# Recognizing a mixed surface on ribosome-binding factor A

A protein surface that mixes exposed hydrocarbon with charge poses a problem of compromise. A partner must cover the nonpolar groups without leaving polar ones stranded, cut off from both water and hydrogen bonds. The site considered here, on ribosome-binding factor A from Thermotogae, sets aromatic and aliphatic side chains among acidic loops, short strands and a helix.

Target sequence: MAQYRREMLESEMKKLITQGFSQLKDPRLKDKFIDINMVRLSKDKSYLDVYVSSLDEDIDTIINILNNAKGMFRTLIAKNIKMFKVPEVRFHKDEGIEASIRINKLIEKIEKNEEGK

Starting design, a 93-residue minibinder: SIAARIERVEKRFKRAIRIVKGNLAIAEALGLSEELIDGVKENLKEVKKVHKEFQKARKQGKVDDEVLESTKQALIELFRTAIRNHRAAKAQQ

Folding the sequences together gives this model.
Amino acid sequence: MAQYRREMLESEMKKLITQGFSQLKDPRLKDKFIDINMVRLSKDKSYLDVYVSSLDEDIDTIINILNNAKGMFRTLIAKNIKMFKVPEVRFHKDEGIEASIRINKLIEKIEKNEEGK
Amino acid sequence: SIAARIERVEKRFKRAIRIVKGNLAIAEALGLSEELIDGVKENLKEVKKVHKEFQKARKQGKVDDEVLESTKQALIELFRTAIRNHRAAKAQQ
Repeated sequence: MAQYRREMLESEMKKLITQGFSQLKDPRLKDKFIDINMVRLSKDKSYLDVYVSSLDEDIDTIINILNNAKGMFRTLIAKNIKMFKVPEVRFHKDEGIEASIRINKLIEKIEKNEEGK
Repeated sequence: SIAARIERVEKRFKRAIRIVKGNLAIAEALGLSEELIDGVKENLKEVKKVHKEFQKARKQGKVDDEVLESTKQALIELFRTAIRNHRAAKAQQ
């Protein structure tokens, strides 16, 4: 029961956060590939952790812009989901995806050195 | 400009291929399931295929707003597949 309710809330919040991207007017986000990989609602519902990845290389800038707009995302949740405690939204880059990129960059360097001497 | 948009698409393909190649390297090194490894290989094959189609359109001078938009939609779906495969790999660890 509690686990299914948490998962239902996380799914709904993920949808609202995704909708909120269209409300951001920061020109640095224009035409960016941003994906919400996962959301995690804390046990006491104080925090919603949102894990983000992008096909654009400026992921740290994207995360900073999103975190500066956390109040808008919290308001969006508050308006659309009935709950006693509205979480604070925190955006993070997906470190597992970044690790995959770093590993392949190393493989590329090895292959390039062997081809180009 | 159209030239700048093409360059952004090329950078996105390069990054997508890096992610999927990294997913594959990790899954193989850890000996994860054959089903997962095959799925990651298919994801890589499809990203490379869509990239080759885009490069062909570039060489033919046929990159317009429609090609850019259809390529964007294909990349979004292939990127989401890469993310799902990464999460599935983590679940096997």

All structures and binding effects described here are inferred by computation, and none is observed experimentally.

The binder presents helices 1 and 3 to the site. Each round makes one substitution in the working design, the best design up to that point, and compares the two.

## 1. p.Arg8Gln

Binder Arg8, in helix 1, only grazes target Asp31. The model says p.Arg8Gln leaves the strength of the interface intact. Gln8 brushes target Asp31 and Asp56, and binder Ala16 comes against target Leu55. So peripheral a charge probably contributes little, and the working design keeps arginine.

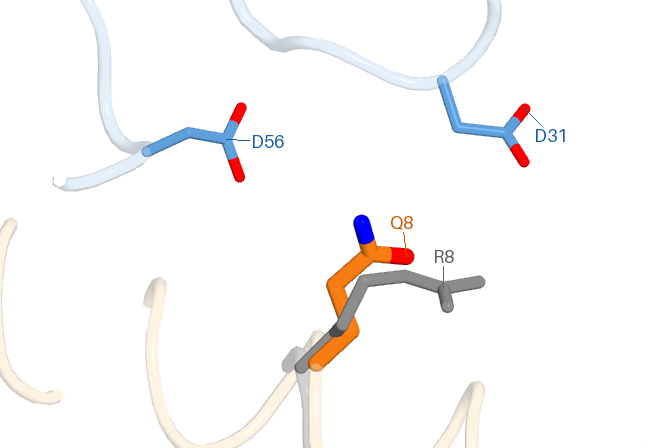
Binder p.Arg8Gln near target Asp31 and Asp56, with the old side chain gray, the new one orange and target residues blue. Only one of the repeated predictions is pictured each time, with dashes for its possible hydrogen bonds; the description keeps to bonds found in a majority of the models.

## 2. p.Phe79Tyr

Binder Phe79, in helix 3, lies against target Asp35, Ser53, Ser54 and Leu55. If p.Phe79Tyr is made, predicted binding is comparable. Tyrosine hydrogen-bonds to target Ser53 and the Ser54 backbone and reaches Phe33, which loses touch with binder Arg12 and Leu75. The new bonds may merely repay lost packing and the cost of dehydrating a hydroxyl. Phenylalanine stays.

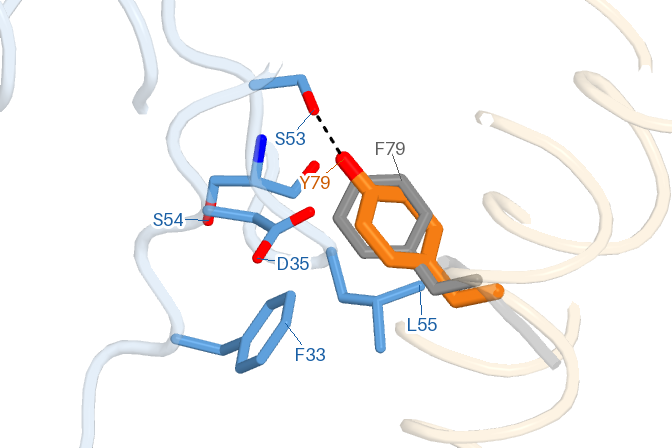
Binder p.Phe79Tyr among target Phe33, Asp35, Ser53, Ser54 and Leu55.

## 3. p.Arg87Gln

Binder Arg87, in helix 3, rests on target Met38. With p.Arg87Gln, the binder is expected to hold the target just as before. Glutamine only skims target Asn37, Met38 and Asp94, which suggests that the original contact is worth little. The substitution is not adopted.

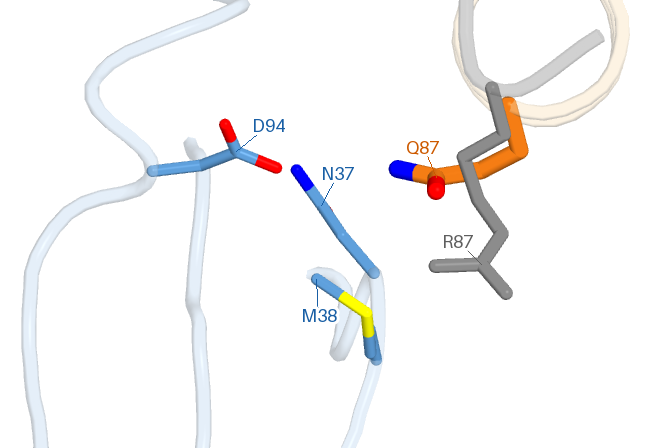
Binder p.Arg87Gln beside target Asn37, Met38 and Asp94.

## 4. p.Ile76Met

Binder Ile76, in helix 3, meets the ring of target Phe33. Benchmarked against the working design, p.Ile76Met ranks higher for predicted binding and is carried forward.

Methionine touches the same ring. Binder Ala16 gains contact with target Leu55, but it also does so in round 1 without benefit, so the contacts alone do not explain the gain. A flexible, unbranched side chain with a polarizable sulfur may simply fit the aromatic surface better.

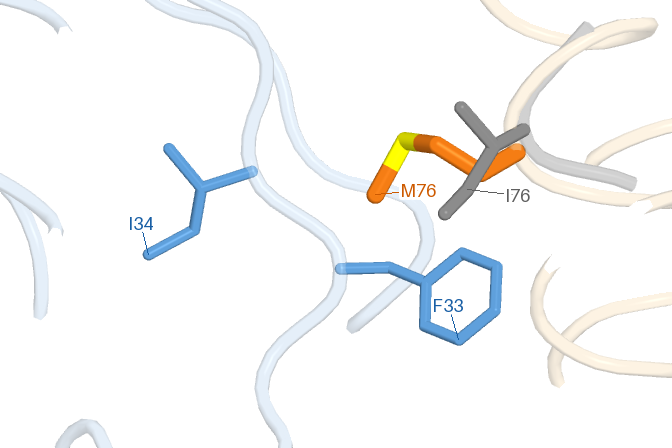
Binder p.Ile76Met near target Phe33 and Ile34.

## 5. p.Arg12Trp

Consider binder Arg12, in helix 1, which lies across target Phe33 and Leu55, hydrogen-bonds to the Asp31 backbone and forms a salt bridge with Asp56. Here p.Arg12Trp hurts predicted binding and is discarded.

Tryptophan still covers the nonpolar pair and hydrogen-bonds to target Asp56. New contacts appear elsewhere, but along helix 1, binder Arg15, Arg18 and Ile26 lose contacts with target Ser54, Lys105 and Ser100, respectively. The bulky indole may be shifting the whole helix.

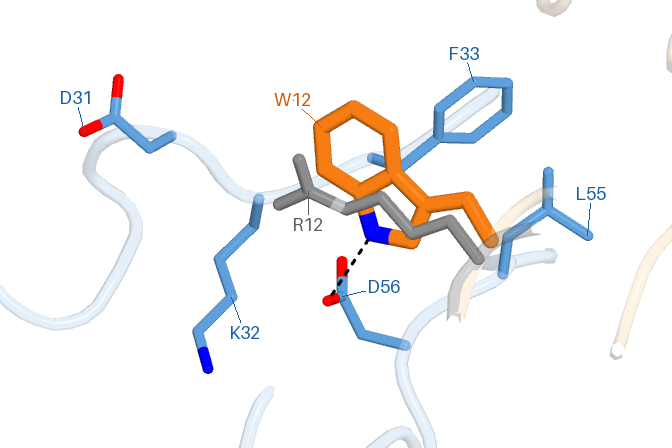
Binder p.Arg12Trp among target Asp31, Lys32, Phe33, Leu55 and Asp56.

## 6. p.Arg12Ala

Binder Arg12 again starts with polar links to target Asp31 and Asp56 and packing against Phe33 and Leu55. The model says p.Arg12Ala strengthens the interface, and this variant becomes the working design.

Alanine gives up the polar links but still touches Phe33 and Leu55, while binder Met76 reaches target Asp35. A methyl group plausibly lets the helix settle against the nonpolar patch. An exposed salt bridge can be worth less than the cost of fitting and immobilizing a long side chain.

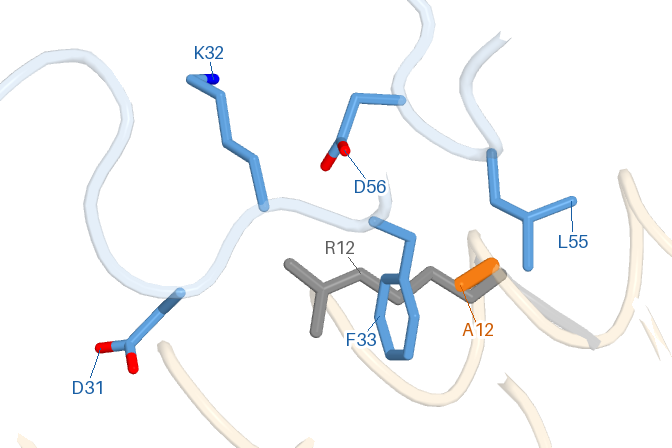
Binder p.Arg12Ala among target Asp31, Lys32, Phe33, Leu55 and Asp56.

## 7. p.Glu69Ala

Binder Glu69, in helix 3, sits near the like charge of target Asp31. If p.Glu69Ala is made, computed binding is much the same. Alanine makes no lasting contact with the target. Water probably screens the repulsion already, and glutamate is retained.

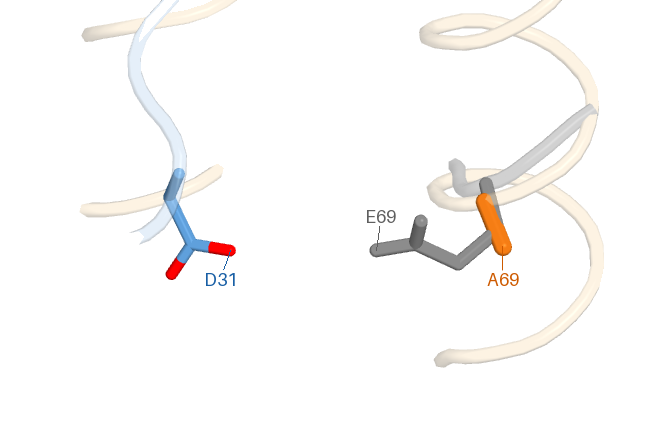
Binder p.Glu69Ala near target Asp31.

## 8. p.Ala12Val

Binder Ala12 touches target Phe33 and Leu55. With p.Ala12Val, the binder is predicted to bind less avidly. Valine meets the same residues, while binder Arg8 gains a salt bridge to target Asp56 but approaches the like charge of Lys32. A side chain branched at its β-carbon may crowd this spot, and it also favors a helix less than alanine does. Alanine stays.

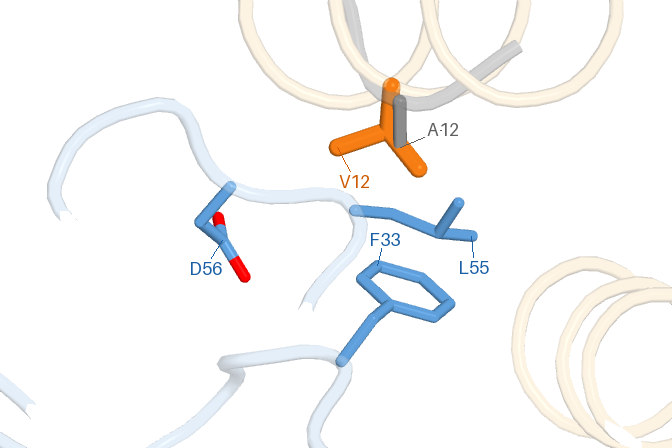
Binder p.Ala12Val beside target Phe33, Leu55 and Asp56.

## 9. p.Lys11His

Binder Lys11, in helix 1, has no persistent partner on the target. Set against the working design, p.Lys11His ranks about equally for predicted binding. Histidine leans on target Glu57 and hydrogen-bonds to it, but at the rim such a bond probably just replaces one made with water. The substitution is left behind.

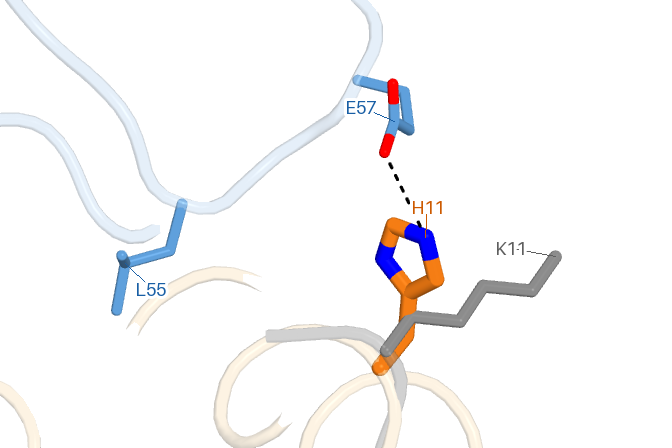
Binder p.Lys11His near target Leu55 and Glu57.

## 10. p.Arg80His

Take binder Arg80, in helix 3, which forms a salt bridge with target Asp35. Here p.Arg80His makes no appreciable difference to predicted binding. Histidine touches and hydrogen-bonds to the same aspartate. Binder Phe79 gains contact with target Phe33 and Ile34, and binder Ile83 replaces Met76 against Asp35. Either polar partner seems to satisfy the carboxylate, and arginine remains.

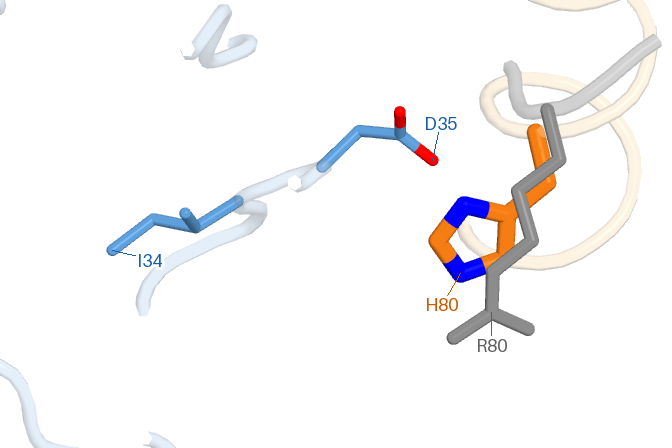
Binder p.Arg80His beside target Ile34 and Asp35.

## 11. p.Lys11Arg

Binder Lys11 is still free of stable target contacts. The model says p.Lys11Arg leaves the interface as strong as before. Arginine likewise finds no steady partner, although target Glu57 is nearby. The position appears to matter little, and lysine is kept.

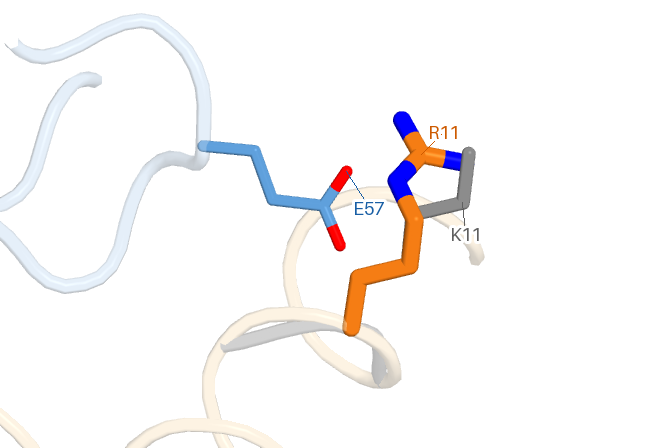
Binder p.Lys11Arg near target Glu57.

## 12. p.Ile83Val

Binder Ile83, in helix 3, bridges target Asn37 and Ile97. If p.Ile83Val is made, binding is expected to be comparable. The shorter valine keeps Asn37 but loses Ile97, while binder Phe79 gains target Phe33. These small packing changes may cancel, and isoleucine stays.

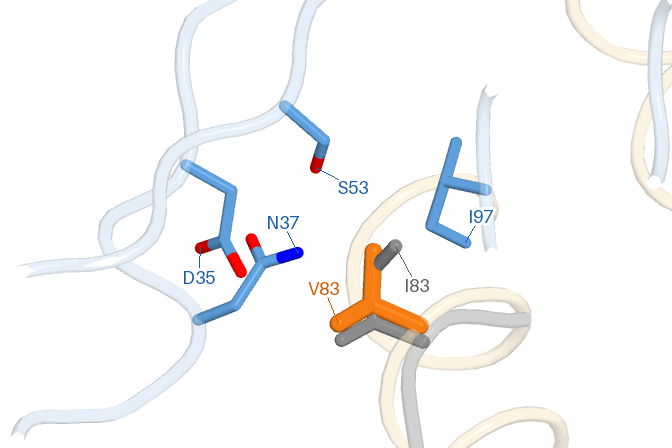
Binder p.Ile83Val among target Asp35, Asn37, Ser53 and Ile97.

## 13. p.Arg15His

Binder Arg15, in helix 1, runs along target Leu55 and Ile101, hydrogen-bonds to the Ser54 backbone and pairs with Glu98. With p.Arg15His, the modelled binder holds the target less avidly.

Histidine touches only target Leu55 and Glu57. Its short, polar ring apparently supplies neither arginine's polar links nor the nonpolar reach to Ile101. The working design keeps arginine.

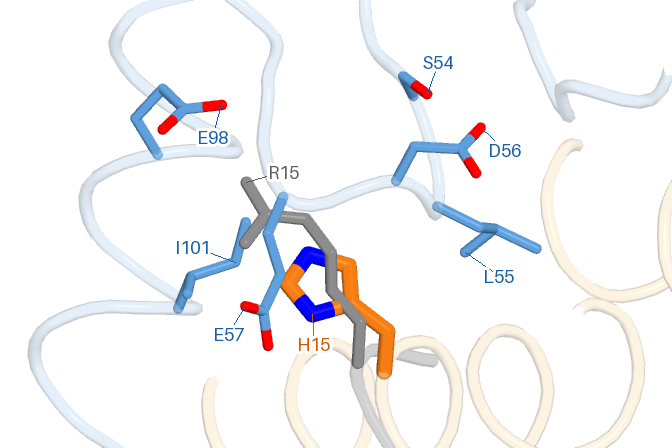
Binder p.Arg15His among target Ser54, Leu55, Asp56, Glu57, Glu98 and Ile101.

## 14. p.Ala12Ile

Binder Ala12 sets its methyl group against target Phe33 and Leu55. Compared with the working design, p.Ala12Ile ranks lower for predicted binding and is dropped.

Isoleucine additionally touches target Asp56, and binder Arg8 and Arg15 gain polar links to the target's loops, but binder Leu75 parts from target Leu55. As with valine and tryptophan, bulk probably disturbs the close fit, and extra contacts do not compensate.

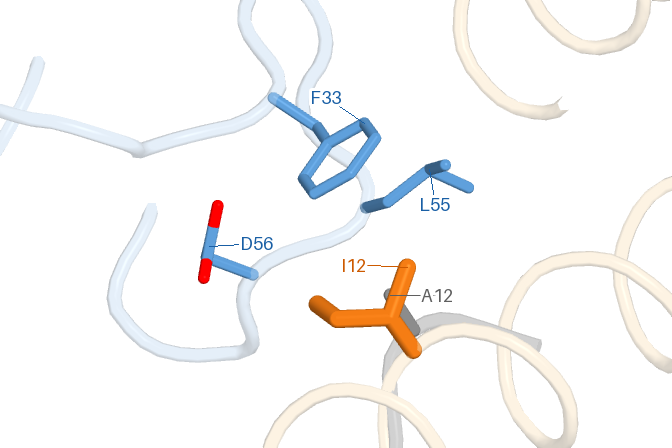
Binder p.Ala12Ile beside target Phe33, Leu55 and Asp56.

## 15. p.Ala16Leu

Consider binder Ala16, in helix 1, which abuts target Leu55. The substitution p.Ala16Leu leaves predicted binding essentially unchanged. Leucine keeps that contact, but binder Leu75 loses it, and binder Met76 leaves target Asp35. The larger side chain seems to redistribute packing without adding to it, so alanine remains.

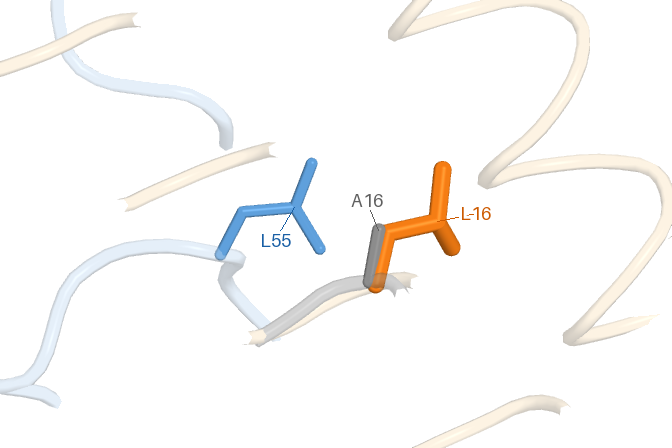
Binder p.Ala16Leu beside target Leu55.

## 16. p.His86Asn

Binder His86, in helix 3, lies against Gly96 and Ile97 of the target's helix. The model says p.His86Asn strengthens the interface, and it enters the working design.

Asparagine preserves that packing and adds hydrogen bonds to the target's Gly96 backbone and Ser100. The backbone of binder Asn23 also bonds to Ser100, and binder Ile83 reaches target Asp35. Binder Arg15, meanwhile, leaves target Ser54, Glu98 and Ile101 and touches Asp56. The gain plausibly comes from a compact amide, both donor and acceptor, matching the polar groups on this helix.

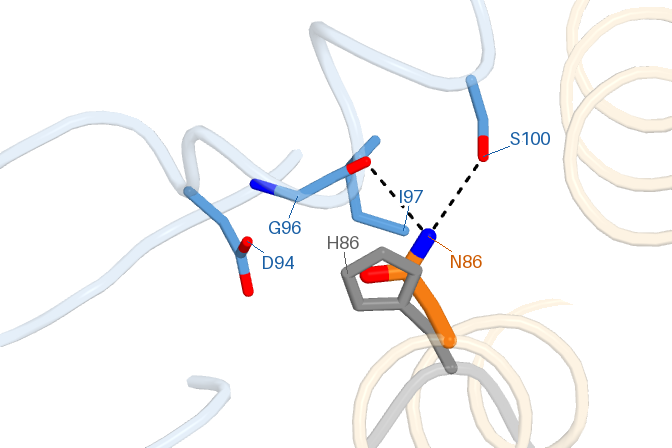
Binder p.His86Asn among target Asp94, Gly96, Ile97 and Ser100.

## 17. p.Arg15Leu

Binder Arg15 now lies along target Leu55, Asp56 and Glu57. If p.Arg15Leu is made, predicted binding is comparable. Leucine touches target Leu55 and Ile101, and binder Arg18 gains a hydrogen bond to target Asn104.

Unlike histidine, leucine may offer enough nonpolar contact to stand in for arginine. The backgrounds differ, however, since arginine has already lost its Ser54 and Glu98 links. The substitution is not adopted.

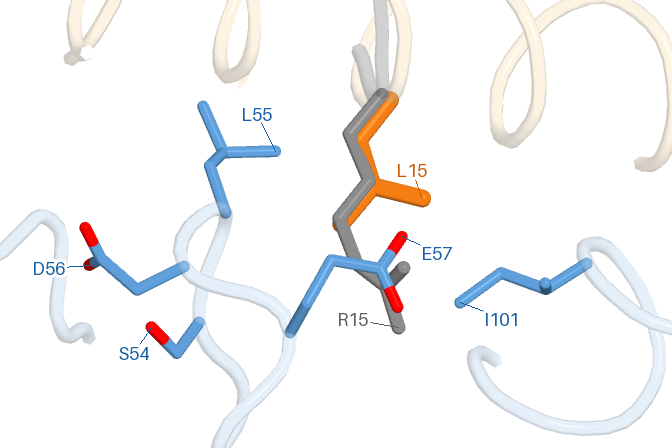
Binder p.Arg15Leu among target Ser54, Leu55, Asp56, Glu57 and Ile101.

## The resulting design

The best design combines p.Ile76Met, p.Arg12Ala and p.His86Asn. It ranks far above the starting design for predicted binding, and its interface is modelled with confidence.

Final sequence: SIAARIERVEKAFKRAIRIVKGNLAIAEALGLSEELIDGVKENLKEVKKVHKEFQKARKQGKVDDEVLESTKQALMELFRTAIRNNRAAKAQQ

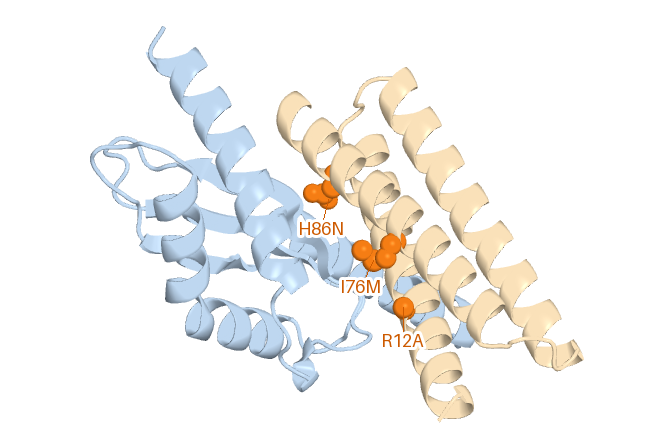
The final complex, with the target pale blue, the binder pale orange and the side chains that differ from the start as orange spheres.

## What this target wants

The predictions favor close nonpolar cover for target Phe33 and Leu55, supplied by binder Ala12, Ala16, Leu75, Met76 and Phe79. Position 12 does best with the smallest side chain tried, and position 76 prefers flexible methionine to branched isoleucine. Position 79 accepts either phenylalanine or tyrosine.

At the target's helix, the predictions favor a compact amide at binder position 86, bonding to Gly96 and Ser100. Binder Asn23 shares that serine, while binder Ile19 and Ile26 cover target Ile97, Ile101 and Ile103, although these three binder positions are untested. Binder position 15 accommodates arginine or, alongside Asn86, leucine. Position 80 can meet target Asp35 with arginine or histidine, and position 83 takes isoleucine or valine.

The choices to avoid are large or β-branched residues at binder position 12 and histidine at 15. The substitutions tried at binder positions 8, 11, 69 and 87 offer no predicted gain. On this surface, the models appear to reward a snug fit and well-placed hydrogen bonds more than adjustments of charge at the rim.